Q: How does a binder grip a helical surface where leucines and glycines lie among charged side chains?

A: It has to cover nonpolar patches while leaving nearby charges either paired or in water. That is the problem posed by this target, a DUF4351 domain-containing protein from Microcystis, and the binder is a helical minibinder of 91 residues. All structures and binding effects here come from computation, not measurement.

Q: These are the starting sequences.

Target: MFGLSDLKQTRVYQEALAEGEERGLERGLERGLEQGLQEGERRVVENLLRVRFGELDPEIQAIISRILQLSPEEFTPLVLHCSKQELLKRFPPEKSRGN

Binder: MEEERRRAREEVERLLREKFERALREEVSPEDRRFFELAFDRFLERSPSLIEGLAELYLASREGRYEEALEENVSSIIRFIFEVARRVRRR

Predicted structure:
Amino acid sequence: MFGLSDLKQTRVYQEALAEGEERGLERGLERGLEQGLQEGERRVVENLLRVRFGELDPEIQAIISRILQLSPEEFTPLVLHCSKQELLKRFPPEKSRGN
Amino acid sequence: MEEERRRAREEVERLLREKFERALREEVSPEDRRFFELAFDRFLERSPSLIEGLAELYLASREGRYEEALEENVSSIIRFIFEVARRVRRR
Repeated sequence: MFGLSDLKQTRVYQEALAEGEERGLERGLERGLEQGLQEGERRVVENLLRVRFGELDPEIQAIISRILQLSPEEFTPLVLHCSKQELLKRFPPEKSRGN
Repeated sequence: MEEERRRAREEVERLLREKFERALREEVSPEDRRFFELAFDRFLERSPSLIEGLAELYLASREGRYEEALEENVSSIIRFIFEVARRVRRR
């Protein structure tokens, strides 16, 4: 059961939507798709990596954000065709000079 | 000679549409369907690079090795579109 503040908040939202319904819905949709597209792309990369390599170990988890800086057209061939070691080489951790 | 890629893009869009229509029928009342259809159309318009990547995955999956990844990606995209549409339509 909604409280009074929840009902008021729902009514205000519904009234705003009714007054700008068609245009507001389309703009809200466009904003939602834009804001959530990167999250959706992350899910795609995670799914591809999980199918290929099993669980997402910490090394792979650490580079997902860097992979996502590429467009899906760019990162999908890499995620499909590169081995785990090749991905880590292309997206190295920021530390360590080795030796 | 981009015929193979063009056919792959068309097949990816067909797969997306097929899964979308199935989910739409099962999860969305008829009165809300036009909005969810708008969300799907807008997603396709905004995601040409993702479609190209899925087309590459489709071509790779013909060997059977990546078929599961293709199915998981398509399903995740449909869920994402539904999450956005529901959030915008009502919270």

Each mutant changes the binder and is compared with the baseline, the best design so far. What does p.Tyr66Arg with p.Glu68Gln do?

A: Tyr66, in a binder loop, lies against target Arg52 and Leu80, while Glu68 has no steady partner. The pair is predicted to be deleterious. No reliable pose emerges, so new contacts are unknown. Trading a ring for a positive charge near target Arg52 may be costly, but the substitutions are not separated.

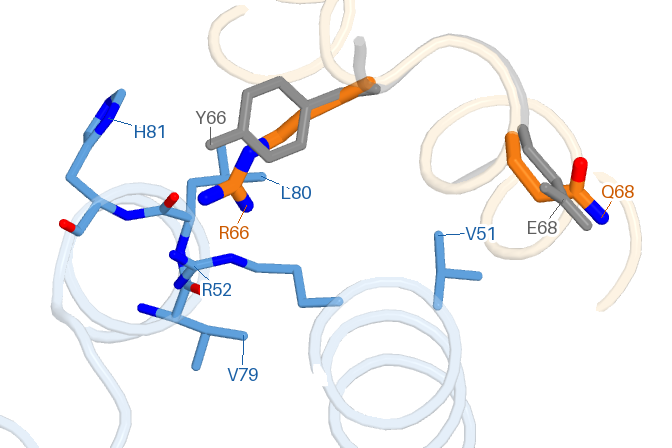
Substitutions p.Tyr66Arg and p.Glu68Gln, laid onto the earlier pose near target Arg52 and Leu80, with old side chains gray, new ones orange and target residues blue. The close-ups each come from a single predicted structure, whose polar contacts are dashed; the text goes by what most predictions agree on, which may be fewer bonds.

Q: What about p.Glu56Tyr?

A: Glu56, on the binder's second helix, rests against target Pro77. The mutant is inferior by the score. Tyrosine meets target Leu80 instead, and that nonpolar contact apparently does not repay the loss of the original fit.

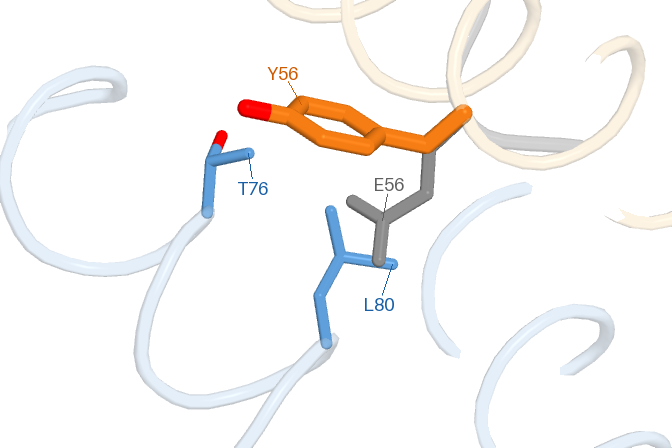
Substitution p.Glu56Tyr near target Thr76 and Leu80, with the old binder laid onto the new pose.

Q: And p.Arg46Lys, which keeps the charge?

A: Arg46, on the same helix, forms a salt bridge with target Glu34. Lysine is predicted to stabilize the complex and joins the baseline. It pairs with both Glu30 and Glu34 of the target, while binder Asn73 gains contact with target Asn47. Its smaller charged tip may fit better between the glutamates.

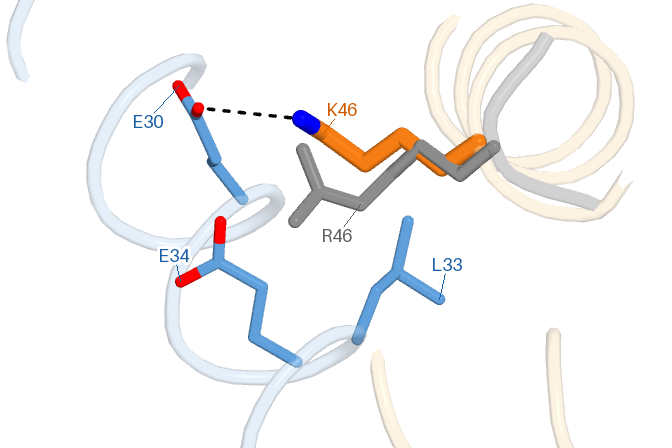
Substitution p.Arg46Lys beside target Glu30, Leu33 and Glu34.

Q: How does p.Phe35Ala fare?

A: Phe35 covers target Leu25 and Leu29 at one end of the interface. Its replacement is predicted to be deleterious. Alanine hardly reaches either leucine, and although binder Leu38 picks up Leu25, the ring's hydrophobic cover is probably missed.

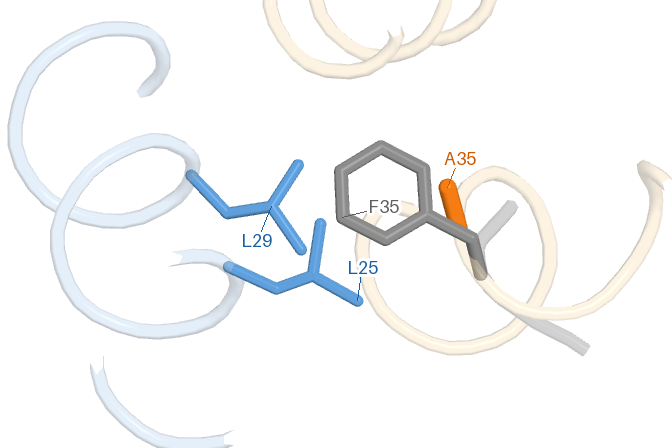
Substitution p.Phe35Ala opposite target Leu25 and Leu29.

Q: What happens with p.Glu83Ala?

A: Glu83, on the binder's third helix, makes a salt bridge with target Arg43. The change is predicted to be neutral and is not kept. Alanine has no steady contact, and binder Asn73 loses target Asn47. The bridge may be worth little because water competes for both charges.

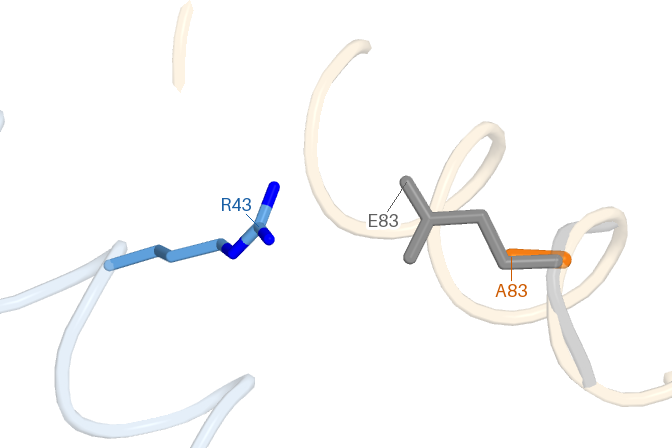
Substitution p.Glu83Ala near target Arg43.

Q: And p.Phe43Ala together with p.Glu72Val?

A: Phe43 sits against target Leu33, and Glu72 grazes target Asn47 and Val51. This mutant is predicted to destabilize the complex. Ala43 only skims Leu33, Val72 only skims Asn47, and binder Arg42 loses its salt bridge to target Glu26. Reduced leucine cover could contribute, though either substitution may be responsible.

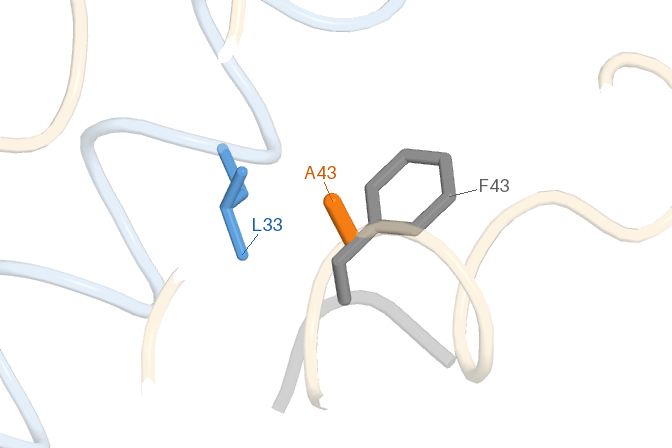
Substitution p.Phe43Ala opposite target Leu33.

Q: What of p.Glu52Gly with p.Phe80Trp?

A: Glu52 lies close to the like charge of target Glu73, and Phe80 contacts target Leu33 and Gly36. The mutant is superior by the score, so both substitutions enter the baseline. Glycine removes the like-charge pairing, and binder Arg9 now bridges to Glu73. Tryptophan spreads further, over target Leu37, Glu39, Gly40 and Arg43, and hydrogen-bonds to the Gly36 backbone, while binder Phe43 draws away from Leu33. Either relieved repulsion or wider cover could explain the gain.

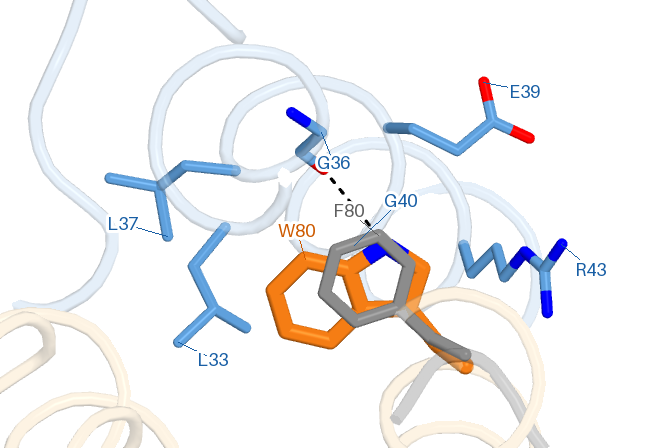
Substitution p.Phe80Trp along target Leu33, Gly36, Leu37, Glu39, Gly40 and Arg43.

Q: What does the added methyl of p.Gly53Ala do?

A: Gly53, on the second helix, lightly touches target Pro72, Glu73 and Thr76. Alanine is predicted to be strongly deleterious. It brushes target Val44, Pro72 and Thr76, but binder Arg9 loses its salt bridge, and binder Ser49 loses its hydrogen bonds to target Ser71 and the Glu73 backbone. The helices probably approach too closely here to admit a side chain without shifting.

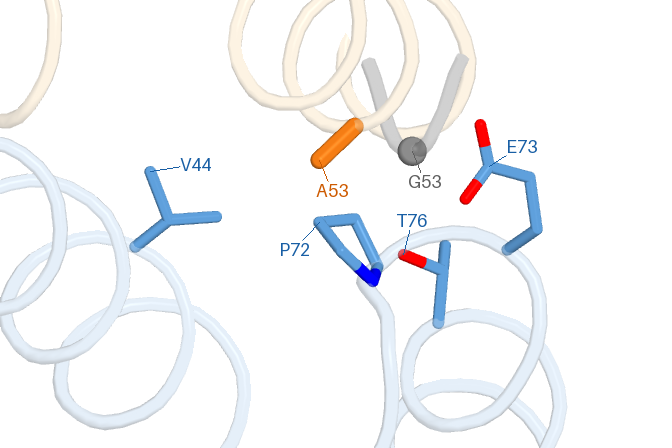
Substitution p.Gly53Ala among target Val44, Pro72, Glu73 and Thr76.

Q: How about p.Phe43His with p.Ile77Phe?

A: Phe43 now only grazes target Leu33, while Ile77 leans on target Val44. The combination is inferior by the score. Histidine contacts Leu33, but Phe77 finds no steady partner, and the hydrogen bonds from binder Ser49 and from binder Asn73 to target Asn47 disappear. A poorly fitting ring at 77 is one possible cause, though it is not isolated.

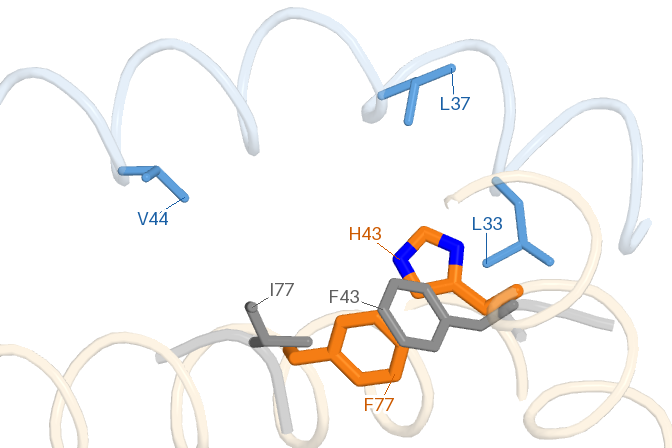
Substitutions p.Phe43His and p.Ile77Phe near target Leu33, Leu37 and Val44.

Q: And p.Ala39Phe with p.Glu83Ala?

A: Ala39 nestles against target Leu29, and Glu83 pairs with target Arg43. Together the changes are predicted to destabilize the complex. Phe39 reaches target Leu29 and Leu33, but binder Phe35 loses Leu29, and Ala83 gives up the bridge. Since p.Glu83Ala alone is neutral on an earlier baseline, crowding by the new ring is the likelier cause.

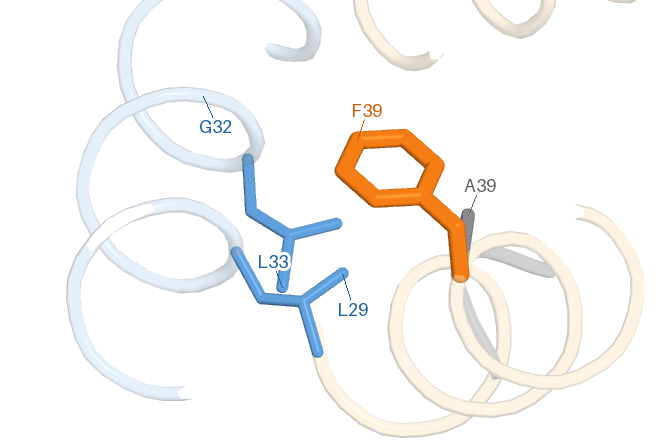
Substitution p.Ala39Phe facing target Leu29, Gly32 and Leu33.

Q: What comes of p.Arg65Asn with p.Ala69Val?

A: Arg65, in the loop, has no steady contact, and nearby Ala69 touches target Val51. The pair is predicted to be deleterious. Asn65 remains unpartnered and Val69 keeps Val51, while binder Trp80 loses target Gly40 and Arg43. The local contacts do not explain the result.

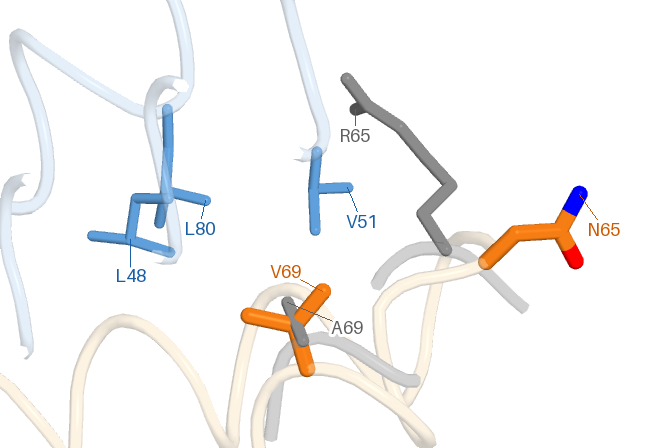
Substitutions p.Ala69Val and p.Arg65Asn near target Leu48, Val51 and Leu80.

Q: What about p.Gly53Trp?

A: Gly53 again starts out just brushing target Pro72, Glu73 and Thr76. This mutant is far inferior by the score. Tryptophan contacts target Val44, Leu48, Phe75 and Val79 and hydrogen-bonds to Thr76, yet binder Arg9 and Ser49 lose the same interactions as with alanine. Both side chains seem to disturb a close fit that extra contacts cannot replace.

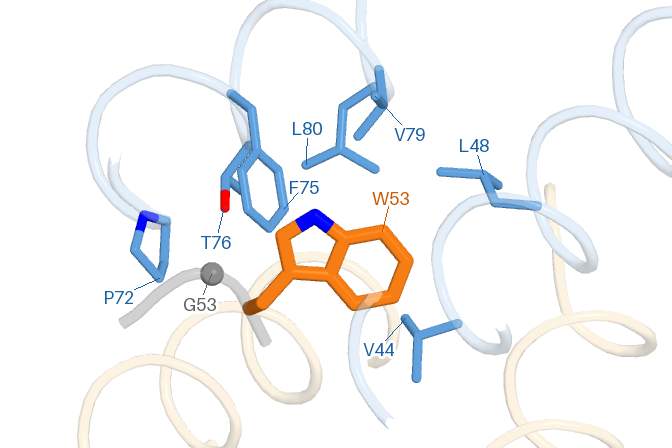
Substitution p.Gly53Trp among target Val44, Leu48, Phe75, Thr76 and Val79.

Q: And p.Tyr66Gln?

A: Tyr66 lies across target Val51, Arg52 and Leu80 and hydrogen-bonds to the Leu80 backbone. Glutamine is predicted to destabilize the complex. It retains contact with Leu80 but loses the rest, including the hydrogen bond. With the earlier arginine mutant, this suggests that the patch prefers a broad ring to a flexible polar chain.

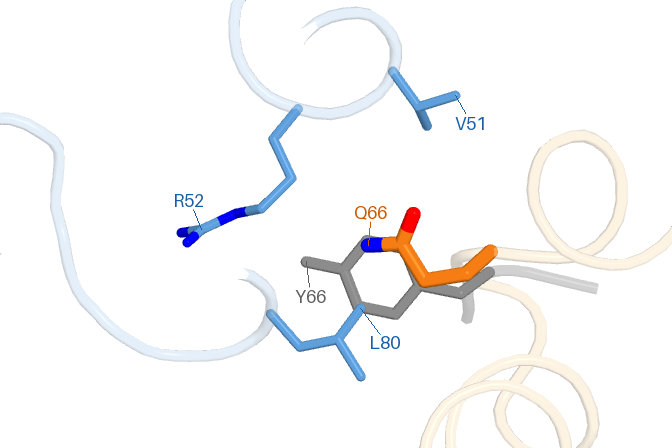
Substitution p.Tyr66Gln beside target Val51, Arg52 and Leu80.

Q: How does p.Leu57Phe compare?

A: Leu57, on the second helix, touches target Leu48 and Leu80. The substitution is predicted to be deleterious. Phenylalanine keeps only Leu48, so a flat ring probably fits between these leucines less well than a branched chain.

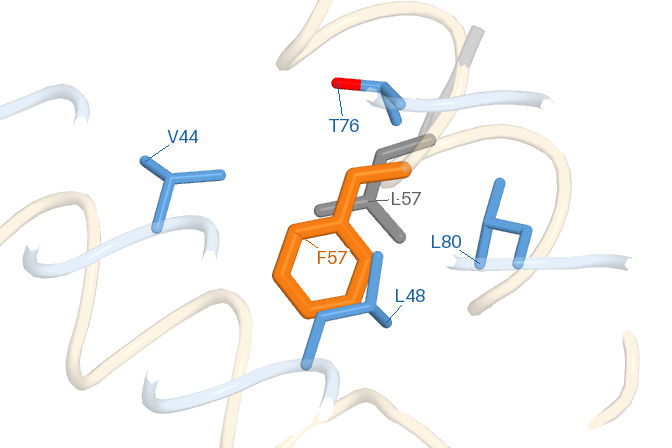
Substitution p.Leu57Phe near target Val44, Leu48, Thr76 and Leu80.

Q: What about p.Lys46Arg with p.Trp80Ser?

A: Lys46 now pairs with target Glu30, and Trp80 covers the target helix from Leu33 to Arg43. The predicted effect is neutral, and the baseline stays. Arg46 keeps the Glu30 bridge, Ser80 hydrogen-bonds to target Arg43, and binder Phe43 settles onto target Leu33 and Leu37. Phe43 may compensate for the missing indole, suggesting that tryptophan is dispensable.

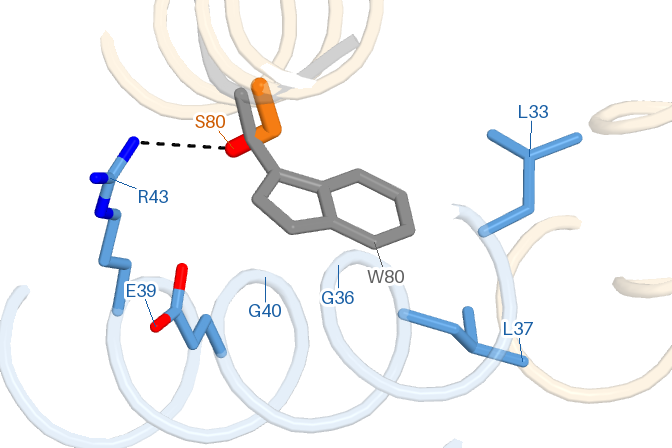
Substitution p.Trp80Ser along target Leu33, Gly36, Leu37, Glu39, Gly40 and Arg43.

Q: And p.Arg79Gln?

A: Arg79, on the third helix, only grazes target Arg43. The mutant is level with the baseline by the score and is not adopted. Glutamine has no steady contact, so this position probably contributes little.

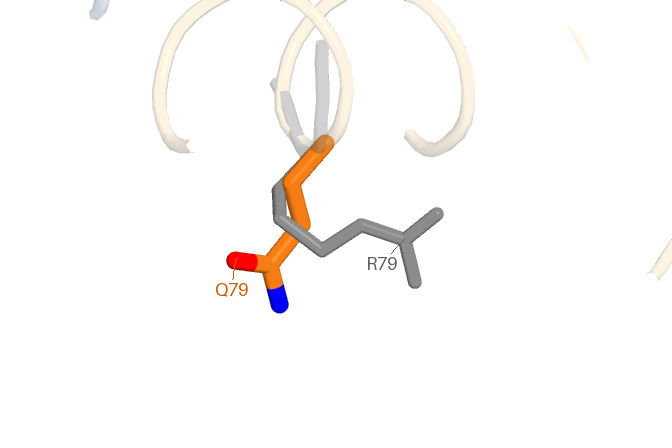
Substitution p.Arg79Gln, with no target residue close enough to be drawn.

Q: What does p.Phe43Trp do?

A: In the baseline, Phe43 makes only light contact with target Leu33. Tryptophan is predicted to be neutral and is not kept. It touches Leu33 just as lightly, while binder Lys46 gains that leucine and binder Trp80 loses target Gly40. The larger ring appears tolerated but adds little.

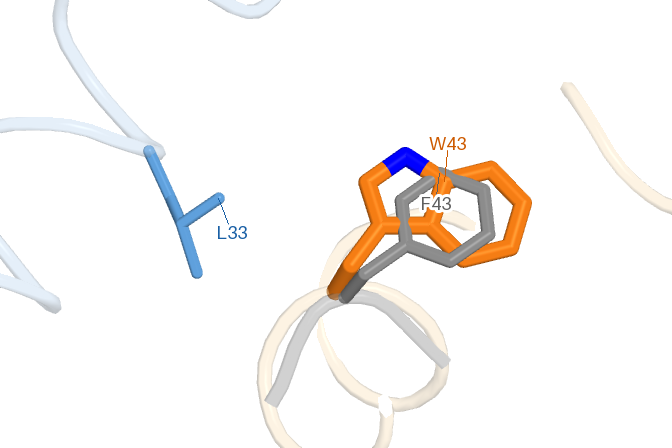
Substitution p.Phe43Trp opposite target Leu33.

Q: How about p.Trp80Arg?

A: Trp80 spans target Leu33 to Arg43 and hydrogen-bonds to the Gly36 backbone. Arginine is predicted to be beneficial and goes into the baseline. It gives up those contacts and sits near the like charge of target Arg43, so its own contacts do not explain the gain. However, binder Phe43 now meets target Leu33 and Leu37, and binder Lys46 also reaches Leu33. As with serine, removing the indole may let the second helix settle closer.

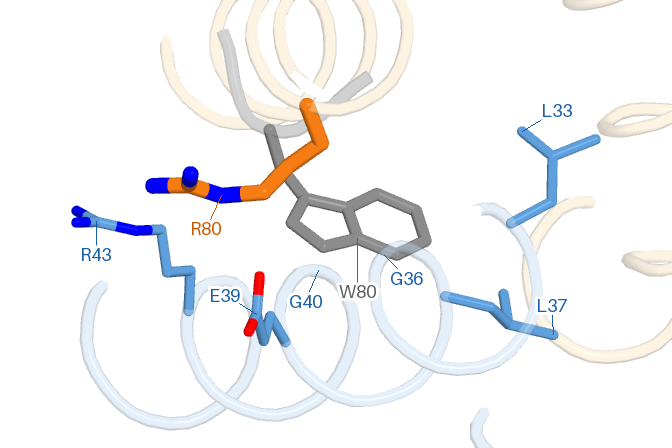
Substitution p.Trp80Arg along target Leu33, Gly36, Leu37, Glu39, Gly40 and Arg43.

Q: And p.Leu50Phe with p.Ile81Val?

A: Leu50 contacts target Leu37 and Pro72, while Ile81 has no steady partner. The pair is predicted to stabilize the complex, and both are kept. Phe50 holds those contacts and adds target Gly40, Glu41 and Val44, and Val81 reaches target Leu33. Binder Ser76 hydrogen-bonds to target Arg43, and binder Ala60 meets target Leu80, though Phe43 loses Leu37. The ring plausibly fills the space above Gly40, but neither substitution can take sole credit.

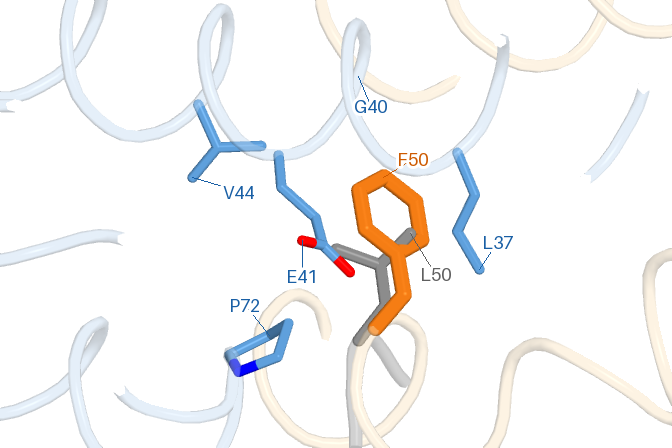
Substitution p.Leu50Phe among target Leu37, Gly40, Glu41, Val44 and Pro72.

Q: Which design is best overall?

A: That mutant, which is far superior to the start by the score and has a confidently predicted interface. It carries p.Arg46Lys, p.Leu50Phe, p.Glu52Gly, p.Phe80Arg and p.Ile81Val, and in this model binder Arg80 forms a salt bridge with target Glu39.

Final binder: MEEERRRAREEVERLLREKFERALREEVSPEDRRFFELAFDRFLEKSPSFIGGLAELYLASREGRYEEALEENVSSIIRRVFEVARRVRRR

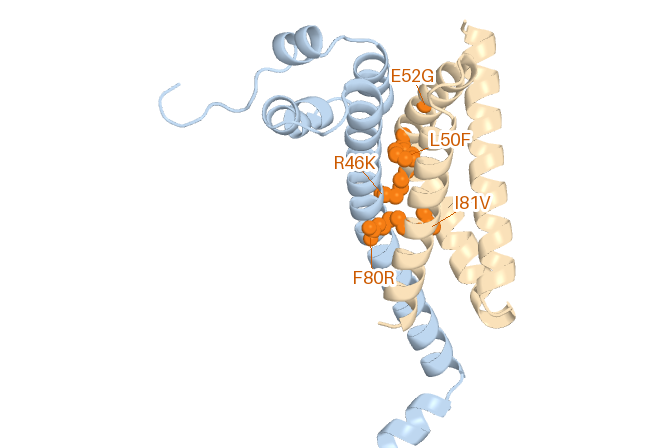
The whole final complex, with the target pale blue, the binder pale orange and side chains that differ from the start as orange spheres.

Q: So what does this target want from a binder?

A: The predictions favor nonpolar cover shaped to each patch. Target Leu25, Leu29 and Leu33 suit a ring at binder position 35 and probably a small residue at 39, supported by Leu38, Phe43, Val84 and Val88. Phe50, paired with Val81, suits the middle of the site, while Leu57 and Tyr66 serve the end around target Leu48, Val51 and Leu80. Position 53 favors glycine, which seems to preserve the hydrogen bonds of binder Ser49.

Among the charges, they favor lysine at 46 beside target Glu30 and Glu34, arginine at 80, and probably no acid at 52 near target Glu73. Binder Arg79 and Glu83 appear to matter little. They disfavor side chains at 53, rings at 56 and 57, and removal of the rings at 35 and 66. A larger side chain with more contacts is no guarantee of better predicted binding, because it can displace its neighbors.